Client: My target is a Kazal-like domain-containing protein from Characiphysae: MAAAGTGADSSTTPRKAKCENFPDDMCTREYVPLCGSDGLTHSNECILCSDIRKKQQDIMVVKEGECVST

My starting nanobody is: QVQLQESGGGLVQAGGSLRLSCAASGRTSSIKNMGWFRQAPGKEREFVATVIWSAGITVYADFVKGRFTLSRDNAKNMVYLQMNSLKPEDTAVYYCGALEKYPNFLKAESYDYWGQGTQVTVSS

Folding the sequences together gives this model.
Amino acid sequence: MAAAGTGADSSTTPRKAKCENFPDDMCTREYVPLCGSDGLTHSNECILCSDIRKKQQDIMVVKEGECVST
Amino acid sequence: QVQLQESGGGLVQAGGSLRLSCAASGRTSSIKNMGWFRQAPGKEREFVATVIWSAGITVYADFVKGRFTLSRDNAKNMVYLQMNSLKPEDTAVYYCGALEKYPNFLKAESYDYWGQGTQVTVSS
Repeated sequence: MAAAGTGADSSTTPRKAKCENFPDDMCTREYVPLCGSDGLTHSNECILCSDIRKKQQDIMVVKEGECVST
Repeated sequence: QVQLQESGGGLVQAGGSLRLSCAASGRTSSIKNMGWFRQAPGKEREFVATVIWSAGITVYADFVKGRFTLSRDNAKNMVYLQMNSLKPEDTAVYYCGALEKYPNFLKAESYDYWGQGTQVTVSS
């Protein structure tokens, strides 16, 4: 695995949410956070996909993890 | 009431570098993101890079592929776009944008303030 230039400190590229795997709003409570292009931390992929459908917004994942890490 | 002023554009040879600057003034404490978009003739304004101001997280369009680096000077409310390995395809007017309100910092229509743009021309 070559991780050269991995911007381990904050450089990210957006990806689409994997909503084909989560077609309904029945989500677990697992905390696997994602930072969305809406500036919000979503608790997991399923929750993000539910929000995309409810808000009718094309929210992308801009970071695996919380938007703010302190 | 935020004003944005870009600088640093110009003509450069393919493979060259330019550094764009954007200074924000006015009521800047409400800004949540600052970043860069670009627009080539006959095309829509395209996302290039943005920073989530509170976290310092930089986000880049896929085409950047490590060629551009967004950085900031928090004390001066400035962002910089270091553009390396420039290609003729990078020729565009580059716009600095500032966002106070969500919903989507990857979309130009979400940005509340814009500079007048600075021309970048990459000759082959």

Where do they meet?

Consultant: The site spans target Asp9 to Pro14, Cys35 to Gly39, Gln57 to Met60, and Val62, Lys63, Cys67 and Val68. The binder's CDR2 and nearby framework run along the target strand around Thr12, while CDR3 gathers around target Ser37. Numbering is sequential along each chain. All structures here are modeled, so every binding effect is a prediction rather than a measurement.

Client: Does S110L improve affinity over the starting design, our first parent?

Consultant: No, predicted affinity is about equal, so the parent stays. Neither side chain at this CDR3 position touches the target steadily. The pose shifts, gaining some contacts and losing others.

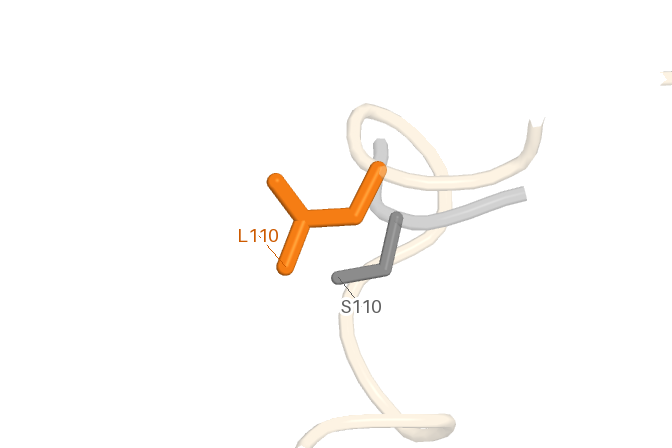
S110L, old binder superimposed on the new pose, with no target residue near enough to draw; close-ups show old side chains gray, new ones orange and target residues blue. Each close-up shows one of several predicted models, with close polar atoms joined by dashes; the text follows the consensus of the predictions, so the two can differ.

Client: Is I57L likely to harm binding?

Consultant: No, it is predicted to help, and becomes the parent. In CDR2, isoleucine touches target Lys63 and Cys67, while leucine keeps only Lys63. The contacts don't explain the gain.

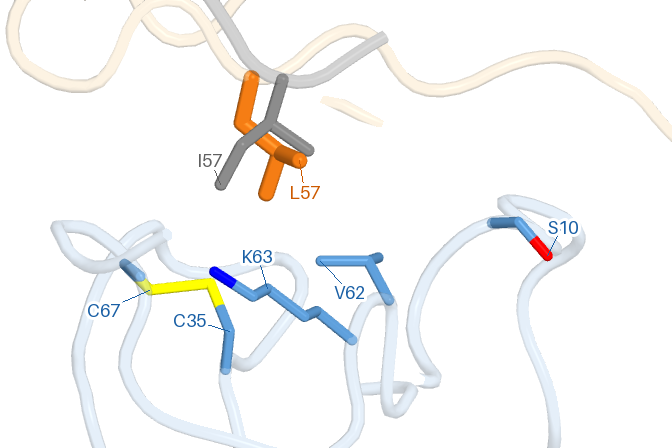
I57L with target Cys35, Val62, Lys63 and Cys67.

Client: Would ordering F105L give me a better binder?

Consultant: No, a worse one is expected. Leucine keeps this CDR3 position's backbone hydrogen bond and contact with target Ser37, but loses the ring's reach to Gly39 and Val62. Binder Asn104 also loses its bond to Ser37.

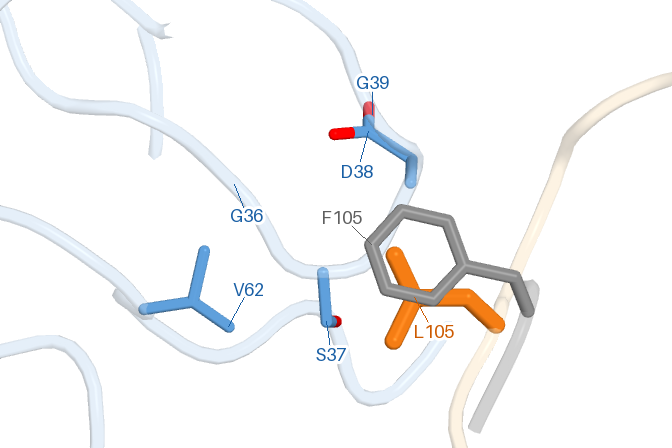
F105L with target Ser37, Gly39 and Val62.

Client: Does L57G raise affinity?

Consultant: No, predicted affinity is far poorer, with no reliable binding arrangement. Glycine removes the side chain lying against target Lys63 and may loosen CDR2.

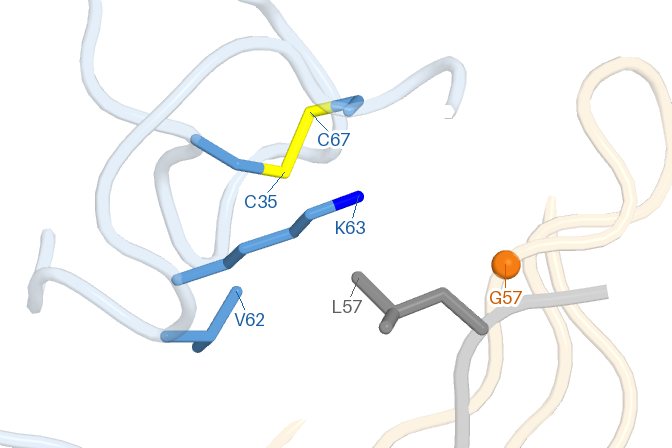
L57G with target Val62, Lys63 and Cys67.

Client: Is F105Y likely to be harmful?

Consultant: Yes, severely: the predicted complex becomes uncertain. Tyrosine adds only a hydroxyl, suggesting that the space by target Gly39 and Val62 lacks room or a partner for it.

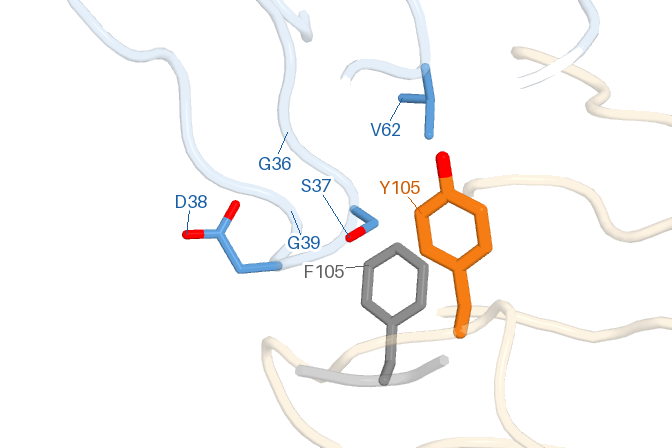
F105Y with target Ser37, Gly39 and Val62.

Client: Would F105K be a better order?

Consultant: No, it is predicted to be far worse, without a dependable pose. A flexible, charged chain probably cannot replace a nonpolar ring against target Val62.

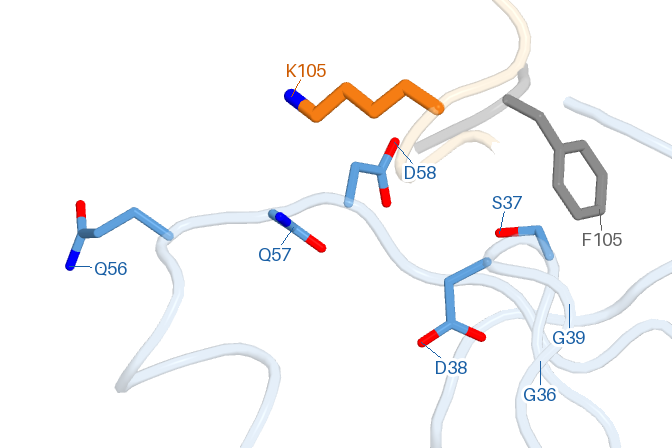
F105K with target Ser37, Asp38 and Gly39.

Client: Do P103G and L106P together improve affinity?

Consultant: No, predicted affinity is poorer. Both are in CDR3, where position 103 only grazes the target either way. Leu106 touches target Pro14, Ser37 and Met60, but proline keeps just Met60. The pose shifts, and CDR2 trades contacts with target Val62, Lys63 and Val68 for others at Ser37 and Asp38. Neither replacement can be blamed alone.

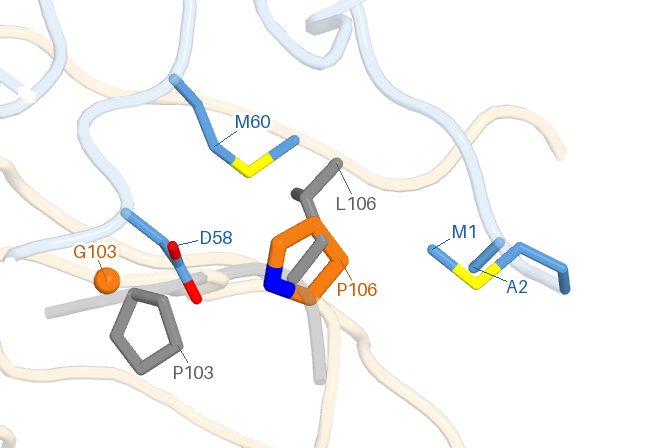
P103G and L106P, old binder superimposed on the new pose, with target Asp58 and Met60.

Client: Is V59Y likely to hurt?

Consultant: Yes, badly, and no trustworthy pose is predicted. This CDR2 valine nestles against target Pro14 and Val62, where tyrosine is probably too bulky.

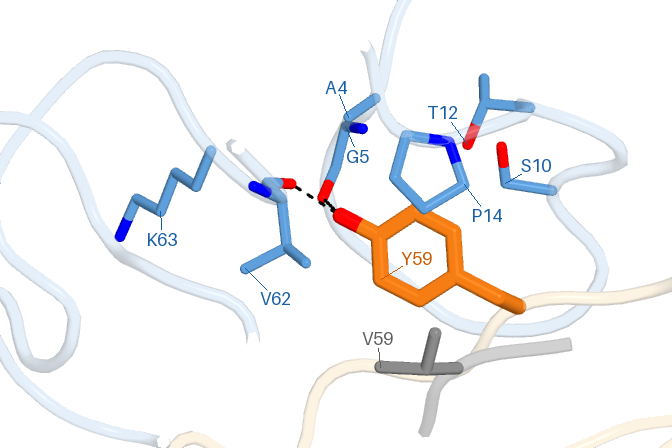
V59Y with target Thr12, Pro14 and Val62.

Client: Would ordering N104K get me a better binder?

Consultant: No, a far worse one is expected, with its placement unresolved. In CDR3, Asn104 hydrogen-bonds to target Ser37 and the backbone of Asp58. Longer lysine presumably cannot reproduce that short amide's geometry.

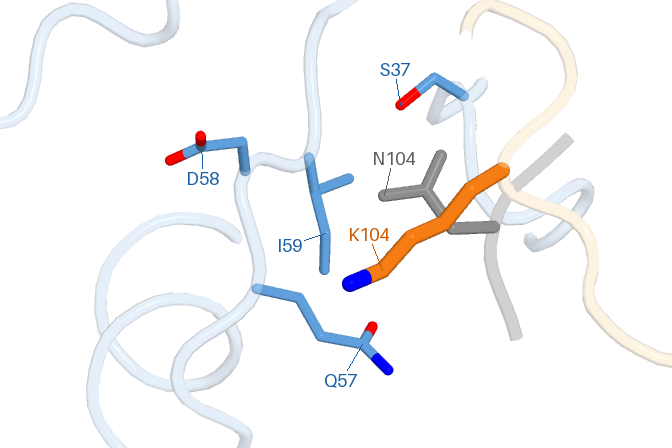
N104K with target Ser37, Gln57 and Asp58.

Client: Do T58V and Y102I together give better affinity?

Consultant: Yes, predicted affinity improves, and both carry forward. The parent's CDR2 Thr58 only brushes target Thr12. Valine makes backbone hydrogen bonds with target Ser10 and Thr12 and touches Ser11, which binder Tyr60 now meets too. In CDR3, Ile102 keeps tyrosine's contact with target Asp38 but drops Gly39. Valine suits extended backbones and may improve strand pairing, though this round cannot separate the two replacements.

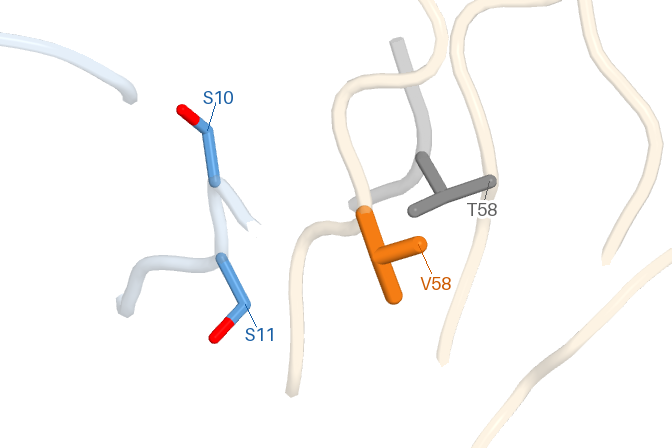
T58V with target Ser10 and Ser11.

Client: Is F105H likely to be harmful?

Consultant: Yes, very: the prediction finds no convincing complex. Histidine is aromatic but smaller and more polar, so it probably covers target Gly39 and Val62 poorly.

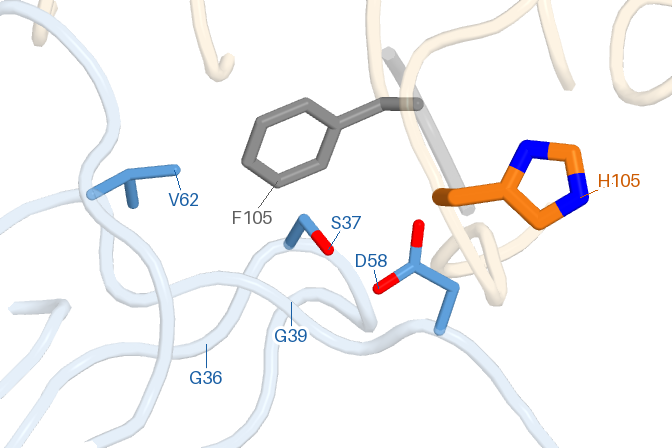
F105H, superimposed on the parent's pose, with target Ser37, Gly39 and Val62.

Client: Would I102R be the better one to order?

Consultant: No, it is predicted to be equivalent, so isoleucine stays. Arginine loses the contact with target Asp38 and forms no steady salt bridge. Gains nearby may compensate: binder Pro103 meets target Gln57, and binder Asn104 adds a backbone bond to Ser37.

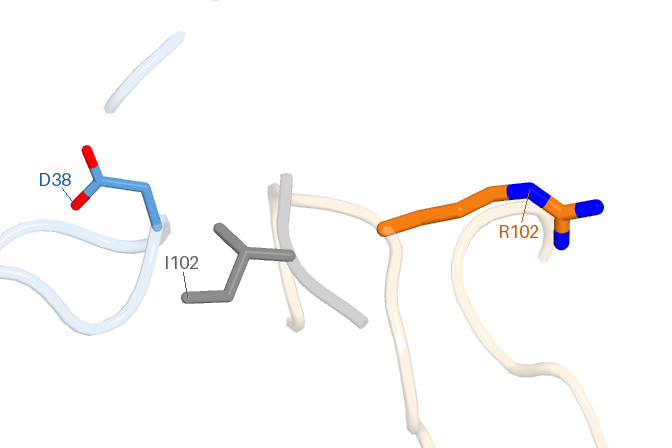
I102R with target Asp38.

Client: Does I52M give better affinity?

Consultant: Yes, predicted affinity rises, making this the parent. In CDR2, isoleucine scarcely reaches target Cys35, whereas methionine rests against Cys35, Gly39 and Cys67. Its longer, flexible nonpolar chain seems to suit that patch, although binder Ala55 loses touch with target Val68.

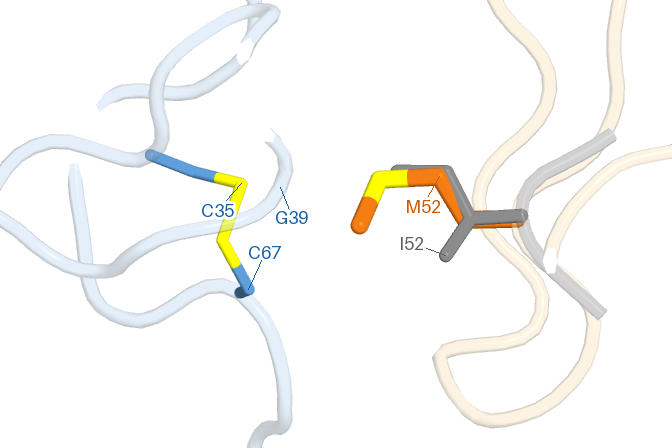
I52M with target Cys35, Gly39 and Cys67.

Client: Is S54Y likely to do harm?

Consultant: No, it is predicted to be neutral, and the parent stays. This CDR2 serine has no lasting target contact. Tyrosine reaches target Ala2, but binder Met52 loses Gly39, perhaps an even trade.

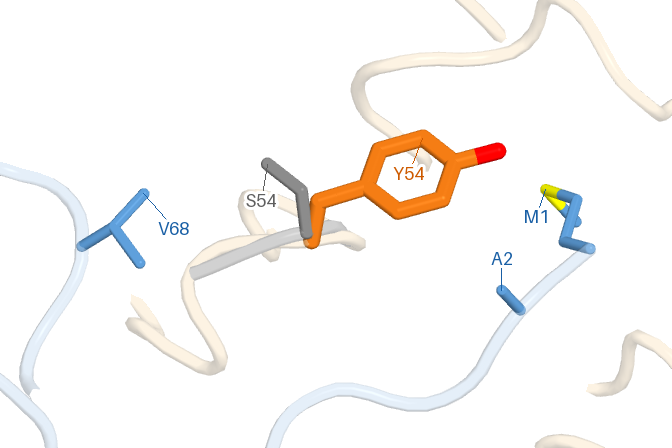
S54Y with target Met1, Ala2 and Val68.

Client: Would ordering F105I improve on what I have?

Consultant: No, a worse binder is expected. Like leucine, isoleucine keeps the backbone bond and contact with target Ser37 but misses Gly39 and Val62. Nonpolar character apparently preserves the pose, while the ring supplies the reach.

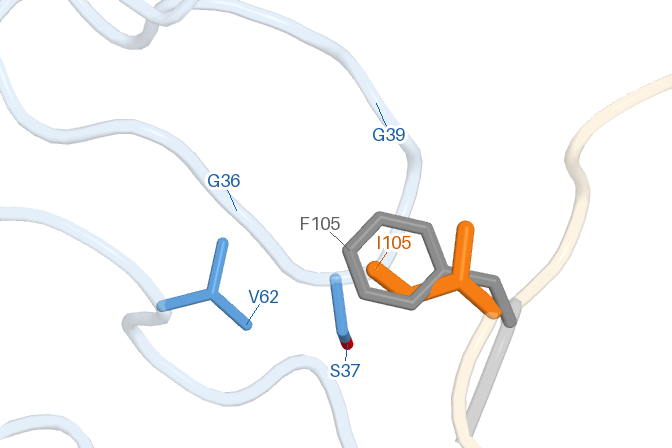
F105I with target Ser37, Gly39 and Val62.

Client: Do L57T and L106T together raise affinity?

Consultant: No, predicted affinity is far poorer, with no credible pose. The parent's Leu57 touches target Thr12 and Lys63, and its Leu106 touches Pro14, Ser37 and Met60. Shorter, more polar threonines probably cover these surfaces badly, but either could be responsible.

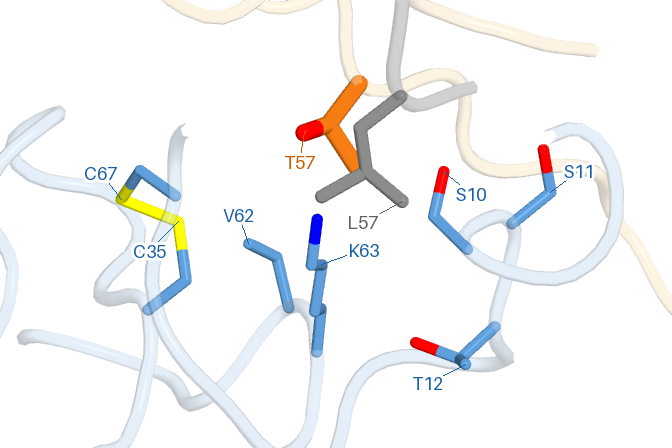
L57T with target Thr12, Val62 and Lys63.

Client: Which design is best overall?

Consultant: The one carrying I52M, I57L, T58V and Y102I, predicted to bind far better than the start, with a confidently modeled interface: QVQLQESGGGLVQAGGSLRLSCAASGRTSSIKNMGWFRQAPGKEREFVATVMWSAGLVVYADFVKGRFTLSRDNAKNMVYLQMNSLKPEDTAVYYCGALEKIPNFLKAESYDYWGQGTQVTVSS

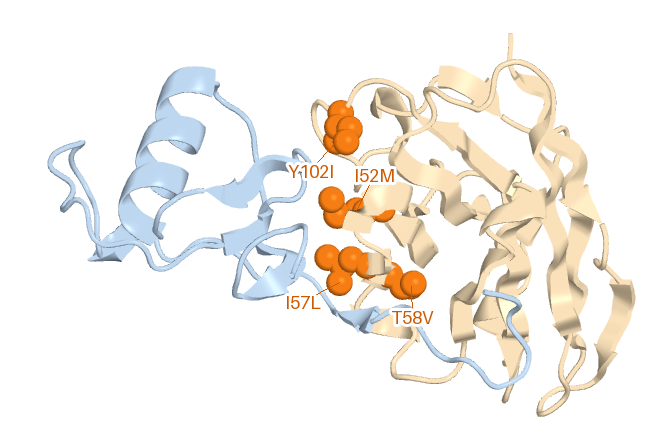
The final complex, target pale blue and binder pale orange, with side chains that differ from the start as orange spheres.

Client: What does this target want from a binder?

Consultant: The predictions favor backbone pairing with target Ser10 and Thr12, here through binder Gly56, Val58 and Tyr60, alongside a salt bridge from binder Arg72 to target Asp9. Around that, they favor well-fitted nonpolar side chains on the binder: methionine at 52 for the target's cysteines, leucine at 57 against Lys63, and compact valine at 59 between Pro14 and Val62.

In CDR3, they favor Asn104 for its hydrogen bonds and Phe105 to span target Ser37, Gly39 and Val62. Leu106 looks worth keeping, though it is never replaced alone. Binder positions 54, 102 and 110 tolerate the replacements tried. The predictions argue against glycine at 57, bulk at 59, lysine at 104, and smaller or more polar side chains at 105.